The target was a bacterial DUF4911 domain-containing protein, or possibly one domain of it. Its binding site combined a largely hydrophobic helical face, the edge of a strand and a stretch of chain near the C-terminus. The binder was an antibody Fv, numbered sequentially along each chain. All structures and effects reported here were computed rather than measured.

Target sequence: MPINETKIYHIKVIRNDISYLRWTIESYDGMAVVSTLDPKAALLEIKVAAGCENIFINLIRSLIQHEHIQIDLGCNIL

Starting design: VH: QVQLVQSGAEVKKPGSSVKVSCKASGGTFQLLPISWVRQAPGQGLEWMGGILLFLETINYAQKFQGRVTITADESSAYMELSSLRSEDTAVYYCATGLWLSGRYLIVYWGQGTLVTVSS VL: DIQMTQSPSTLSASVGDRVTITCRASQNVNDWLAWYQQKPGKAPNLLIYKASNLKTGVPSRFSGSGSGTEFTLTISSLQPDDLATYYCQQFDSLPTFGQGTKVEVK

The predicted pose of the binder on its target:
């Protein structure tokens, strides 16, 4: 695993959930920065600090499984 | 762009098992929904099963339940088919794409692995 | 499991012809249907997802329509590069494929 390397994730959500996801993800001090790449498609870019990948992944899993937030996963190309 | 590279061709005897590997690159592997699809010579496509490590989800087609085992590590997925019969002679593909509201959309395919089962 | 039935199984057409392939699902799959093209000796290639959405890079002569239980893939003007076998696939639940339609040249 590269030291000090930011990991970039792209996820797609429902438009109404963009603010909630941004607030929730950024509430973890120093974990990640969220940018909206396409507000109409609700495509988000999430830059995760080195060493925070597991925390971020567990948060996203919890949002899907426990809070039932619709998050589309996989490759970013269609 | 995601790339999938599969292990080489195999020749197996009836009753044995085969394990095919699929190495993914160009994406975050645990977020990739990996499917296994086979195609017997001159026949159509059969979805065998899929795995999404991120959600710890594994699904098998009913036809292969009990004979197929799908696993994965940090960069590779594996499909093991047991109790091989001559009818299992096929090209086996791994494939990936999108997980959409619990659904597997296949977009990119590996190069295929020929498994030949003969006595 | 949801059964997918394609028709015809084989069709012969000339370059420039309009080609229509039909796919029927055994139960309602809404628009969770994809179409794939497979050339001999190669892996399948996605053409259309969610019944009617053209994947990026696929020529515009390909189109998809339908919902529920009946779906159509249309090639408006057949080209030599389109000679292949075409598969529909539902992905409303665990994926199942149609048996395929082989397109040949007259």
């Amino acid at each position: 695993m590269p030291i000090n390397e930011t990991k970039i994730y792209h996820i797609k959500v429902i438009r109404n959930d963009i603010s909630y996801l941004r607030w929730t993800i950024e509430s973890y001090d120093g974990m990640a920065v969220v940018s909206t790449l396409d507000p109409k498609a609700a495509l988000l870019e999430i830059k995760v600090a080195a060493g925070c990948e597991n925390i971020f992944i567990n948060l996203i899993r919890s949002l899907i499984q426990h809070e039932h937030i619709q998050i589309d996963l996989g490759c970013n190309i269609l | 762009q995601v790339q999938l590279v599969q292990s080489g061709a195999e020749v197996k005897k009836p009753g044995s098992s085969v394990k095919v590997s699929c190495k993914a690159s160009g994406g975050t592997f645990q977020l990739l929904p990996i499917s296994w699809v086979r195609q017997a010579p001159g026949q159509g496509l059969e979805w065998m099963g899929g795995i999404l490590l991120f959600l710890e989800t594994i699904n098998y087609a009913q036809k292969f339940q009990g004979r197929v085992t799908i696993t994965a590590d940090e960069s590779s997925a594996y499909m093991e088919l047991s109790s091989l019969r001559s009818e299992d002679t096929a090209v086996y593909y791994c494939a990936t794409g999108l997980w959409l509201s619990g659904r597997y959309l296949i977009v990119y395919w590996g190069q295929g692995t020929l498994v030949t089962v003969s006595s | 499991d949801i059964q997918m039935t394609q028709s015809p199984s084989t069709l012969s057409a000339s370059v420039g012809d309009r080609v229509t392939i039909t796919c029927r699902a055994s139960q309602n799959v809404n628009d969770w249907l994809a179409w794939y093209q497979q050339k001999p000796g190669k892996a399948p290639n996605l053409l259309i997802y969610k019944a009617s959405n053209l994947k990026t890079g696929v020529p515009s002569r390909f189109s998809g329509s339908g919902s529920g239980t009946e779906f159509t893939l249309t090639i408006s003007s057949l080209q030599p590069d389109d000679l292949a076998t075409y598969y529909c696939q539902q992905f409303d639940s665990l994926p199942t494929f149609g048996q395929g339609t082989k397109v040949e040249v007259k």

At the start, CDR-H1 lay against target Y9, I57, G74 and C75, while CDR-H2 covered the helical residues I57, I60, R61 and Q65. CDR-H3 followed the target from Q70 to L78, forming backbone hydrogen bonds with L73 and C75. The light chain met only target L78.

## Mutant 1: heavy-chain L31F

The predicted grip of the heavy-chain L31F mutant on the target neither tightened nor loosened. In CDR-H1, the leucine had rested against target Y9 and formed a backbone hydrogen bond with G74. Phenylalanine kept both and also reached target L73. The site thus appeared to accept a larger hydrophobic group without rewarding it, and the starting design was retained.

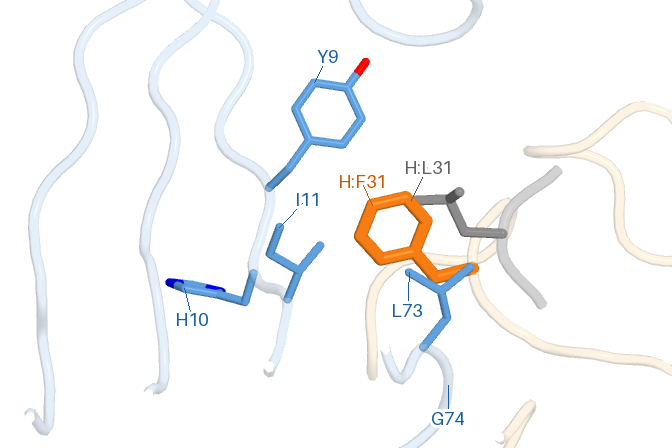
Heavy-chain L31F near target Y9, L73 and G74, with the old side chain in gray, the new one in orange and target residues in blue. Throughout, dashed lines are the polar contacts of just the one model drawn; only those that persist from model to model count as bonds in the text.

## Mutant 2: heavy-chain S101Q

Following heavy-chain S101Q, the target was predicted to be bound about as well as before. The CDR-H3 serine had formed a hydrogen bond with target Q70, whereas the longer glutamine simply lay against that residue. Trading one modest contact for another seemed to matter little, and serine was kept.

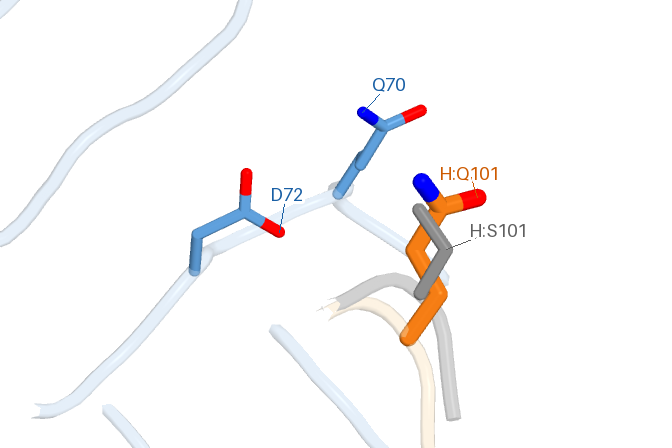
Heavy-chain S101Q with target Q70 and D72.

## Mutant 3: heavy-chain L105R

Heavy-chain L105R appeared to leave predicted affinity lower. This CDR-H3 leucine had only grazed target L78, and with arginine the complex could not be modelled reliably. A charged group may have suited the hydrophobic neighbor poorly or disturbed the loop, but no dependable contacts were available to tell. The mutation was dropped.

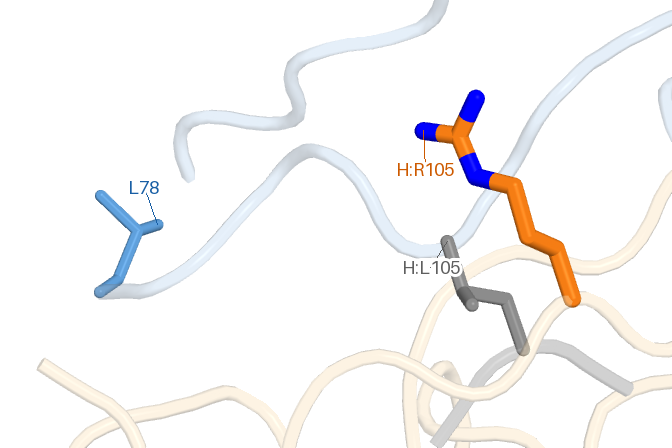
Heavy-chain L105R beside target L78.

## Mutant 4: heavy-chain Y108E

Grafting heavy-chain Y108E onto the starting design left its modelled grip essentially unchanged. The tyrosine, at the end of CDR-H3, had leaned on target C75, while glutamate found no lasting partner. Elsewhere, heavy-chain S101 gained a backbone hydrogen bond to target D72. The ring's contact was apparently dispensable or compensated, and the mutation was not adopted.

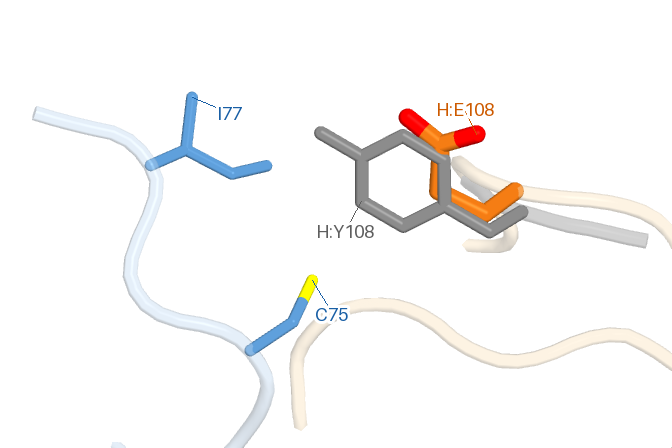
Heavy-chain Y108E with target C75 and I77.

## Mutant 5: heavy-chain F54L

Heavy-chain F54L made predicted binding stronger. The CDR-H2 phenylalanine had sat against target I57, I60, R61 and L73. Leucine gave up the packing with R61 but kept the rest, along with a backbone hydrogen bond to R61. A smaller, branched side chain may have fitted this aliphatic patch more comfortably than a flat ring.

Farther away, heavy-chain Y108 gained a hydrogen bond to target N76, and light-chain T56 lost its bond to the backbone of target L78. This mutant became the best design so far.

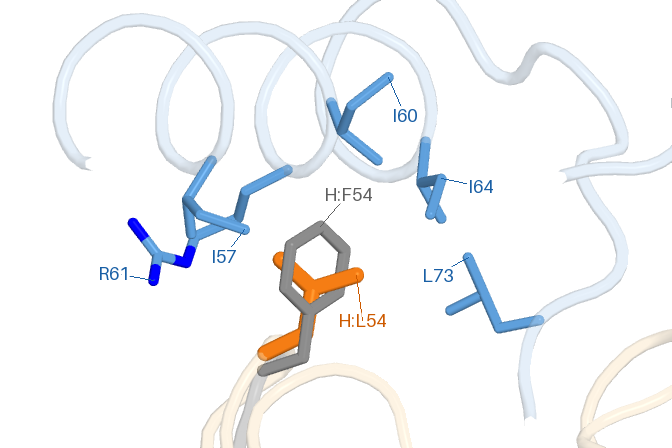
Heavy-chain F54L among target I57, I60, R61, I64 and L73.

## Mutant 6: heavy-chain S101R

When heavy-chain S101R was introduced, computed binding held steady. In the F54L background, the serine only brushed target Q70 and D72. Arginine settled against Q70 but formed no salt bridge with the acidic D72. Heavy-chain V107 gained contact with target I77, while heavy-chain V2 left target C75 and the bond to target N76 disappeared. The best design so far was unchanged.

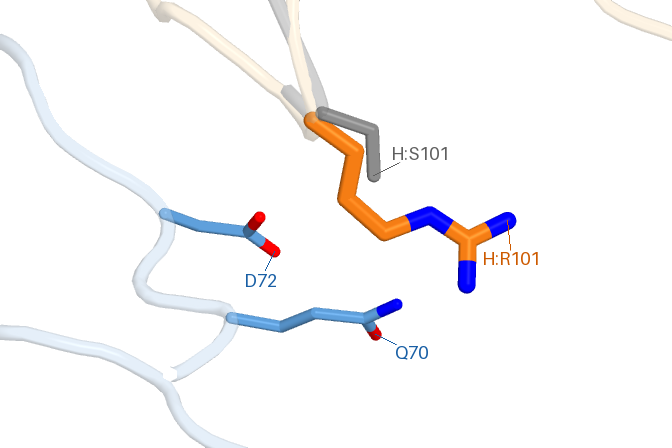
Heavy-chain S101R with target Q70 and D72.

## Mutant 7: heavy-chain L53E

The modelled grip of the heavy-chain L53E mutant was no tighter or looser than that of the best design so far. The CDR-H2 leucine had made only glancing contact with target R61. Although glutamate can pair with arginine, it made no persistent contact here, suggesting that this position was poorly placed to reach the target. Leucine was retained.

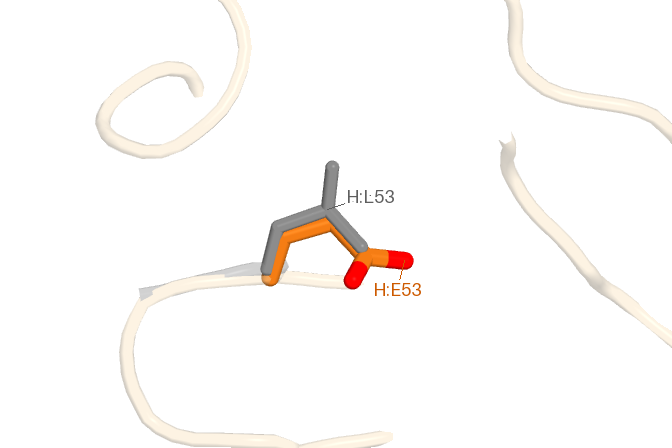
Heavy-chain L53E, with no target residue close enough to be drawn.

## Mutant 8: heavy-chain L32F and L98P

Following heavy-chain L32F and L98P together, the target was expected to be bound about as well as by the best design so far. In CDR-H1, F32 kept the leucine's contact with target G74 but not C75. In CDR-H3, P98 touched target G74, I77 and L78, as its predecessor had.

The binder also shifted on the target. Heavy-chain G97 lost its backbone hydrogen bond with target C75, while heavy-chain L105 and V107 gained contact with target L78 and I77, respectively. These and other exchanges may have balanced out. The mutations' separate effects were unknown, and neither was kept.

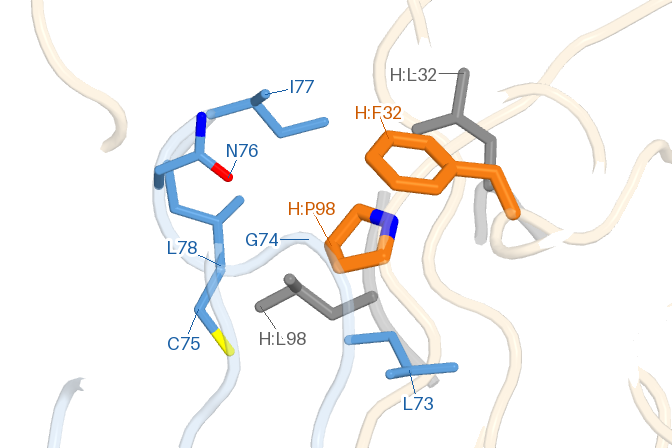
Heavy-chain L98P and L32F along target residues L73 to L78.

## Mutant 9: heavy-chain G97Y

Heavy-chain G97Y seemed to lower the predicted affinity. The glycine, at the base of CDR-H3, had formed a backbone hydrogen bond with target C75. Tyrosine lost this bond and only skimmed target L73. Heavy-chain V2 and L32 also parted from target C75, and heavy-chain L98 from target I77. The ring probably crowded a place where the backbones had approached closely, and it was not carried forward.

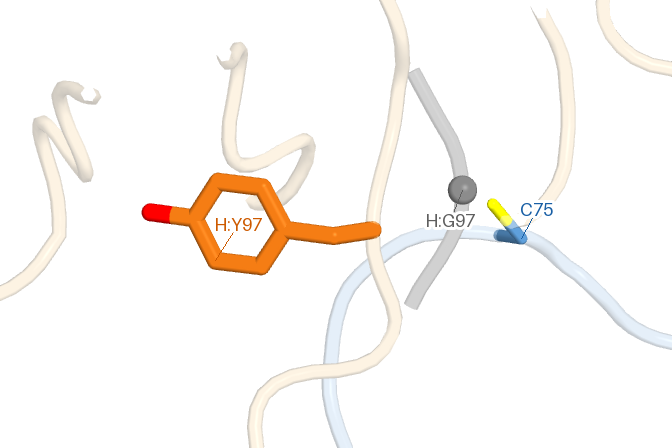
Heavy-chain G97Y beside target C75.

## Mutant 10: heavy-chain G97F

Grafting heavy-chain G97F onto the best design so far loosened its predicted grip. Where glycine had bonded to the backbone of target C75, phenylalanine yielded no trustworthy model of the complex. Since phenylalanine lacks tyrosine's hydroxyl, their shared bulk or the loss of glycine's flexibility was the likelier cause. Glycine stayed.

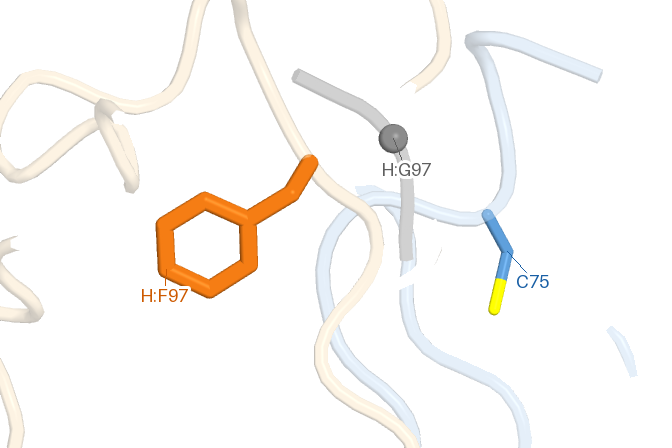
Heavy-chain G97F beside target C75.

## Mutant 11: heavy-chain L32V

Heavy-chain L32V made little difference to predicted binding. Leucine had covered target G74 and C75, whereas the shorter valine scarcely reached G74. Heavy-chain V2, G97 and Y108 also lost hold of target C75, but heavy-chain V107 and Y108 picked up target I77, and heavy-chain Q30 met target I57. The contacts around C75 therefore appeared replaceable. The mutation was not kept.

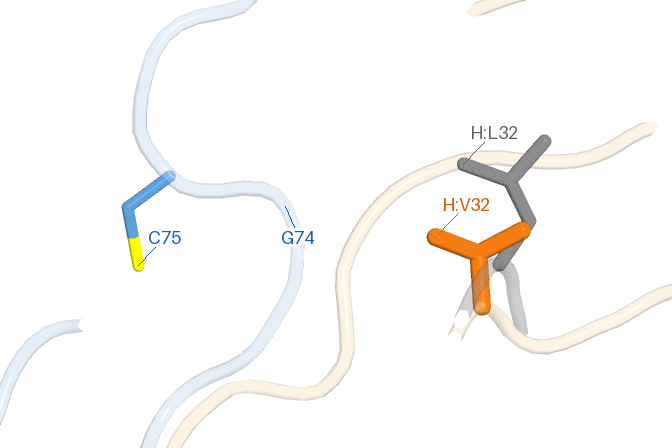
Heavy-chain L32V with target G74 and C75.

## Mutant 12: heavy-chain T28L

Introducing heavy-chain T28L gave tighter computed binding. The CDR-H1 threonine had touched only target Y9. Leucine kept that contact and extended to target E53, F56 and I57, so that it spanned strand and helix. Its longer, nonpolar side chain plausibly buried more of this largely hydrophobic surface. Heavy-chain Q30 also gained contact with target I57, although contacts from heavy-chain V2 to target C75 and heavy-chain Y108 to target N76 were lost. T28L joined F54L in the best design so far.

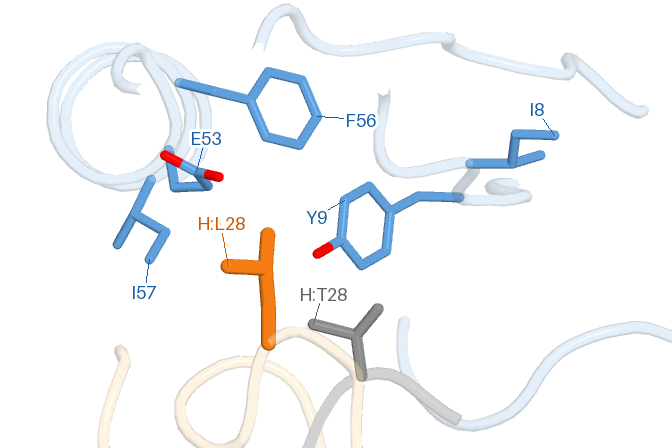
Heavy-chain T28L among target I8, Y9, E53, F56 and I57.

## Mutant 13: heavy-chain L98A and S101R

With heavy-chain L98A and S101R combined, the predicted grip on the target tightened. Alanine kept the leucine's contact with target G74 but released L78, which heavy-chain L105 took up. Where serine had only grazed target Q70 and D72, arginine lay against Q70 and hydrogen-bonded to it, and formed both a salt bridge and a backbone hydrogen bond with D72. Heavy-chain L31 gained target F56 and I57, while heavy-chain L32 and G97 lost their contacts in the target's G74–C75 segment.

The smaller residue at position 98 may have let CDR-H3 settle so that arginine could meet the acid. However, S101R alone had been neutral before T28L was present, and L98A was never tried alone, so neither could be credited separately. Both were carried forward.

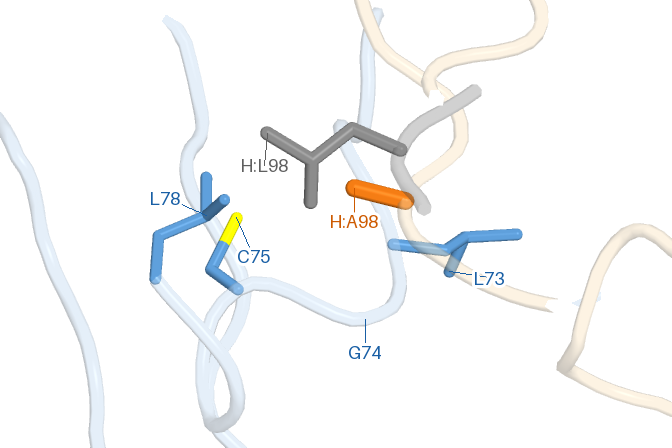
Heavy-chain L98A with target L73, G74, C75 and L78.

## Mutant 14: heavy-chain L54Y

Following heavy-chain L54Y, the target was predicted to be bound less well than by the best design so far. Leucine had by then rested against target I57 and R61. Tyrosine kept the I57 contact and the backbone hydrogen bond to R61, but no longer packed against R61. Heavy-chain L55 gained contacts with target R61 and Q65, yet heavy-chain L28 came away from target Y9, E53 and F56. Together with mutant 5, this suggested that an aromatic ring fitted less well than leucine, which was retained.

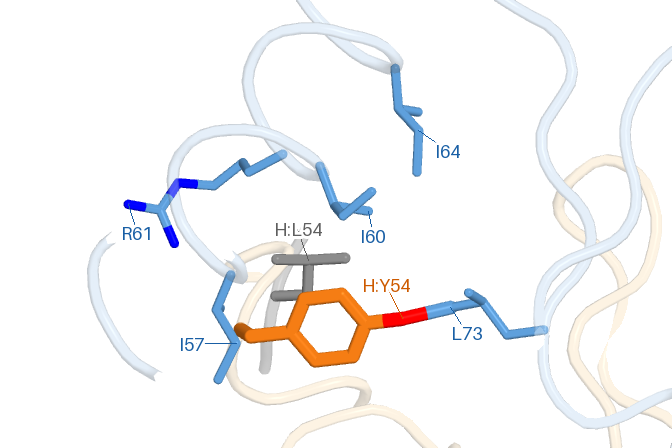
Heavy-chain L54Y among target I57, I60, R61, I64 and L73.

## Mutant 15: heavy-chain L53P

Heavy-chain L53P appeared to leave predicted affinity higher. Neither leucine nor proline made lasting contact with the target. Neighboring heavy-chain L52 gained contact with target L73, while heavy-chain L28 lost target Y9 and heavy-chain L31 lost target F56. These changes did not clearly explain the result. Proline may have held CDR-H2 in a favorable shape, which the more flexible glutamate of mutant 7 would not have done. The mutation was adopted.

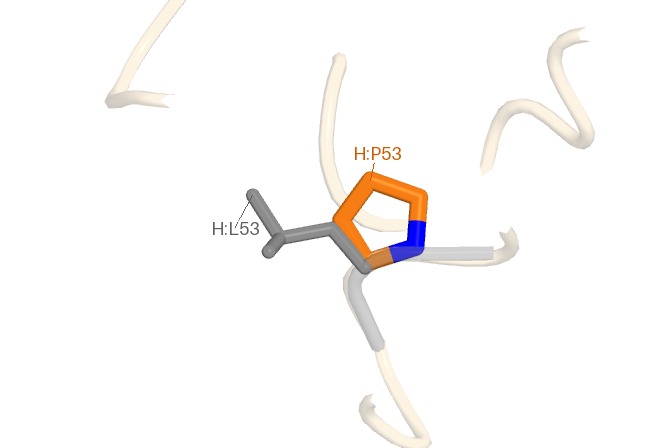
Heavy-chain L53P, with no target residue close enough to be drawn.

## Mutant 16: light-chain S93N

Grafting light-chain S93N onto the best design so far left its predicted grip about the same. Neither serine nor asparagine at this CDR-L3 position engaged the target consistently, so little was to be expected from exchanging these small polar residues. Serine was kept.

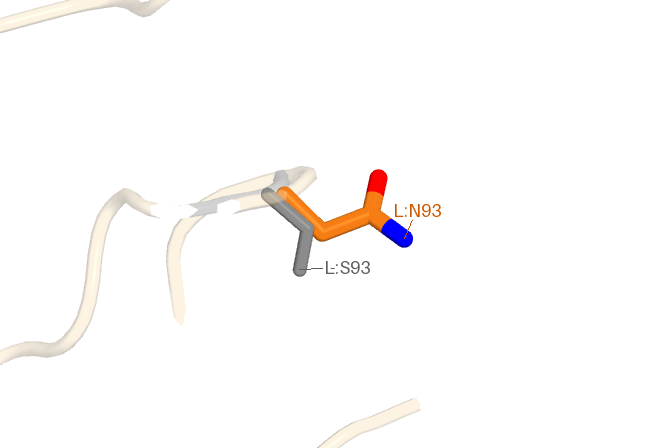
Light-chain S93N, with no target residue close enough to be drawn.

## Final design and preferences of the target

The best design overall was mutant 15, carrying heavy-chain T28L, L53P, F54L, L98A and S101R. It was predicted to bind far better than the starting design, and its interface was modelled with confidence.

Final design: VH: QVQLVQSGAEVKKPGSSVKVSCKASGGLFQLLPISWVRQAPGQGLEWMGGILPLLETINYAQKFQGRVTITADESSAYMELSSLRSEDTAVYYCATGAWLRGRYLIVYWGQGTLVTVSS VL: DIQMTQSPSTLSASVGDRVTITCRASQNVNDWLAWYQQKPGKAPNLLIYKASNLKTGVPSRFSGSGSGTEFTLTISSLQPDDLATYYCQQFDSLPTFGQGTKVEVK

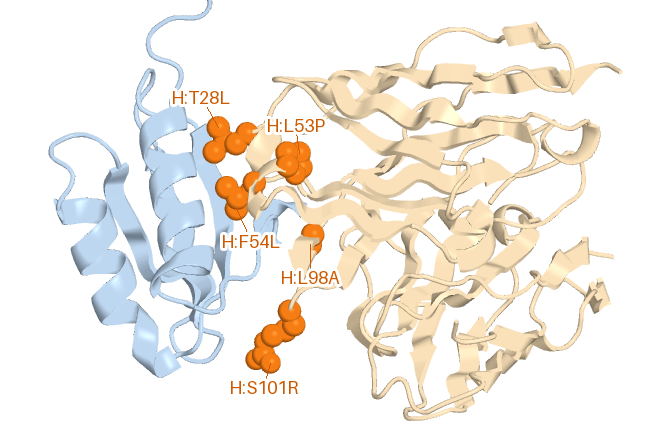
The whole final complex, with the target in pale blue, the binder in pale orange and side chains that differ from the start as orange spheres.

The predictions favored medium-sized aliphatic side chains along the target's helical face. In the final model, heavy-chain L28 met target K7, E53 and F56, L31 met target Y9 and I57, L54 met target I57 and R61, and L55 met target I64 and Q65. Proline was preferred at heavy-chain position 53, probably for loop shape.

Along the target's C-terminal stretch, the favored arrangement was heavy-chain R101 at target Q70 and D72, accompanied by a small alanine at heavy-chain position 98. Heavy-chain W99 bonded to the backbone of target L73, and heavy-chain L105, V107 and Y108 covered target I77 and L78, assisted by light-chain Y49, K55 and T56. Several of these positions were never varied, so their requirements remained untested.

The tested substitutions at heavy-chain positions 31, 32 and 108 and light-chain position 93 brought no predicted gain. The predictions argued against aromatic rings at heavy-chain position 54, bulky replacements for heavy-chain G97, and arginine in place of the hydrophobic heavy-chain L105.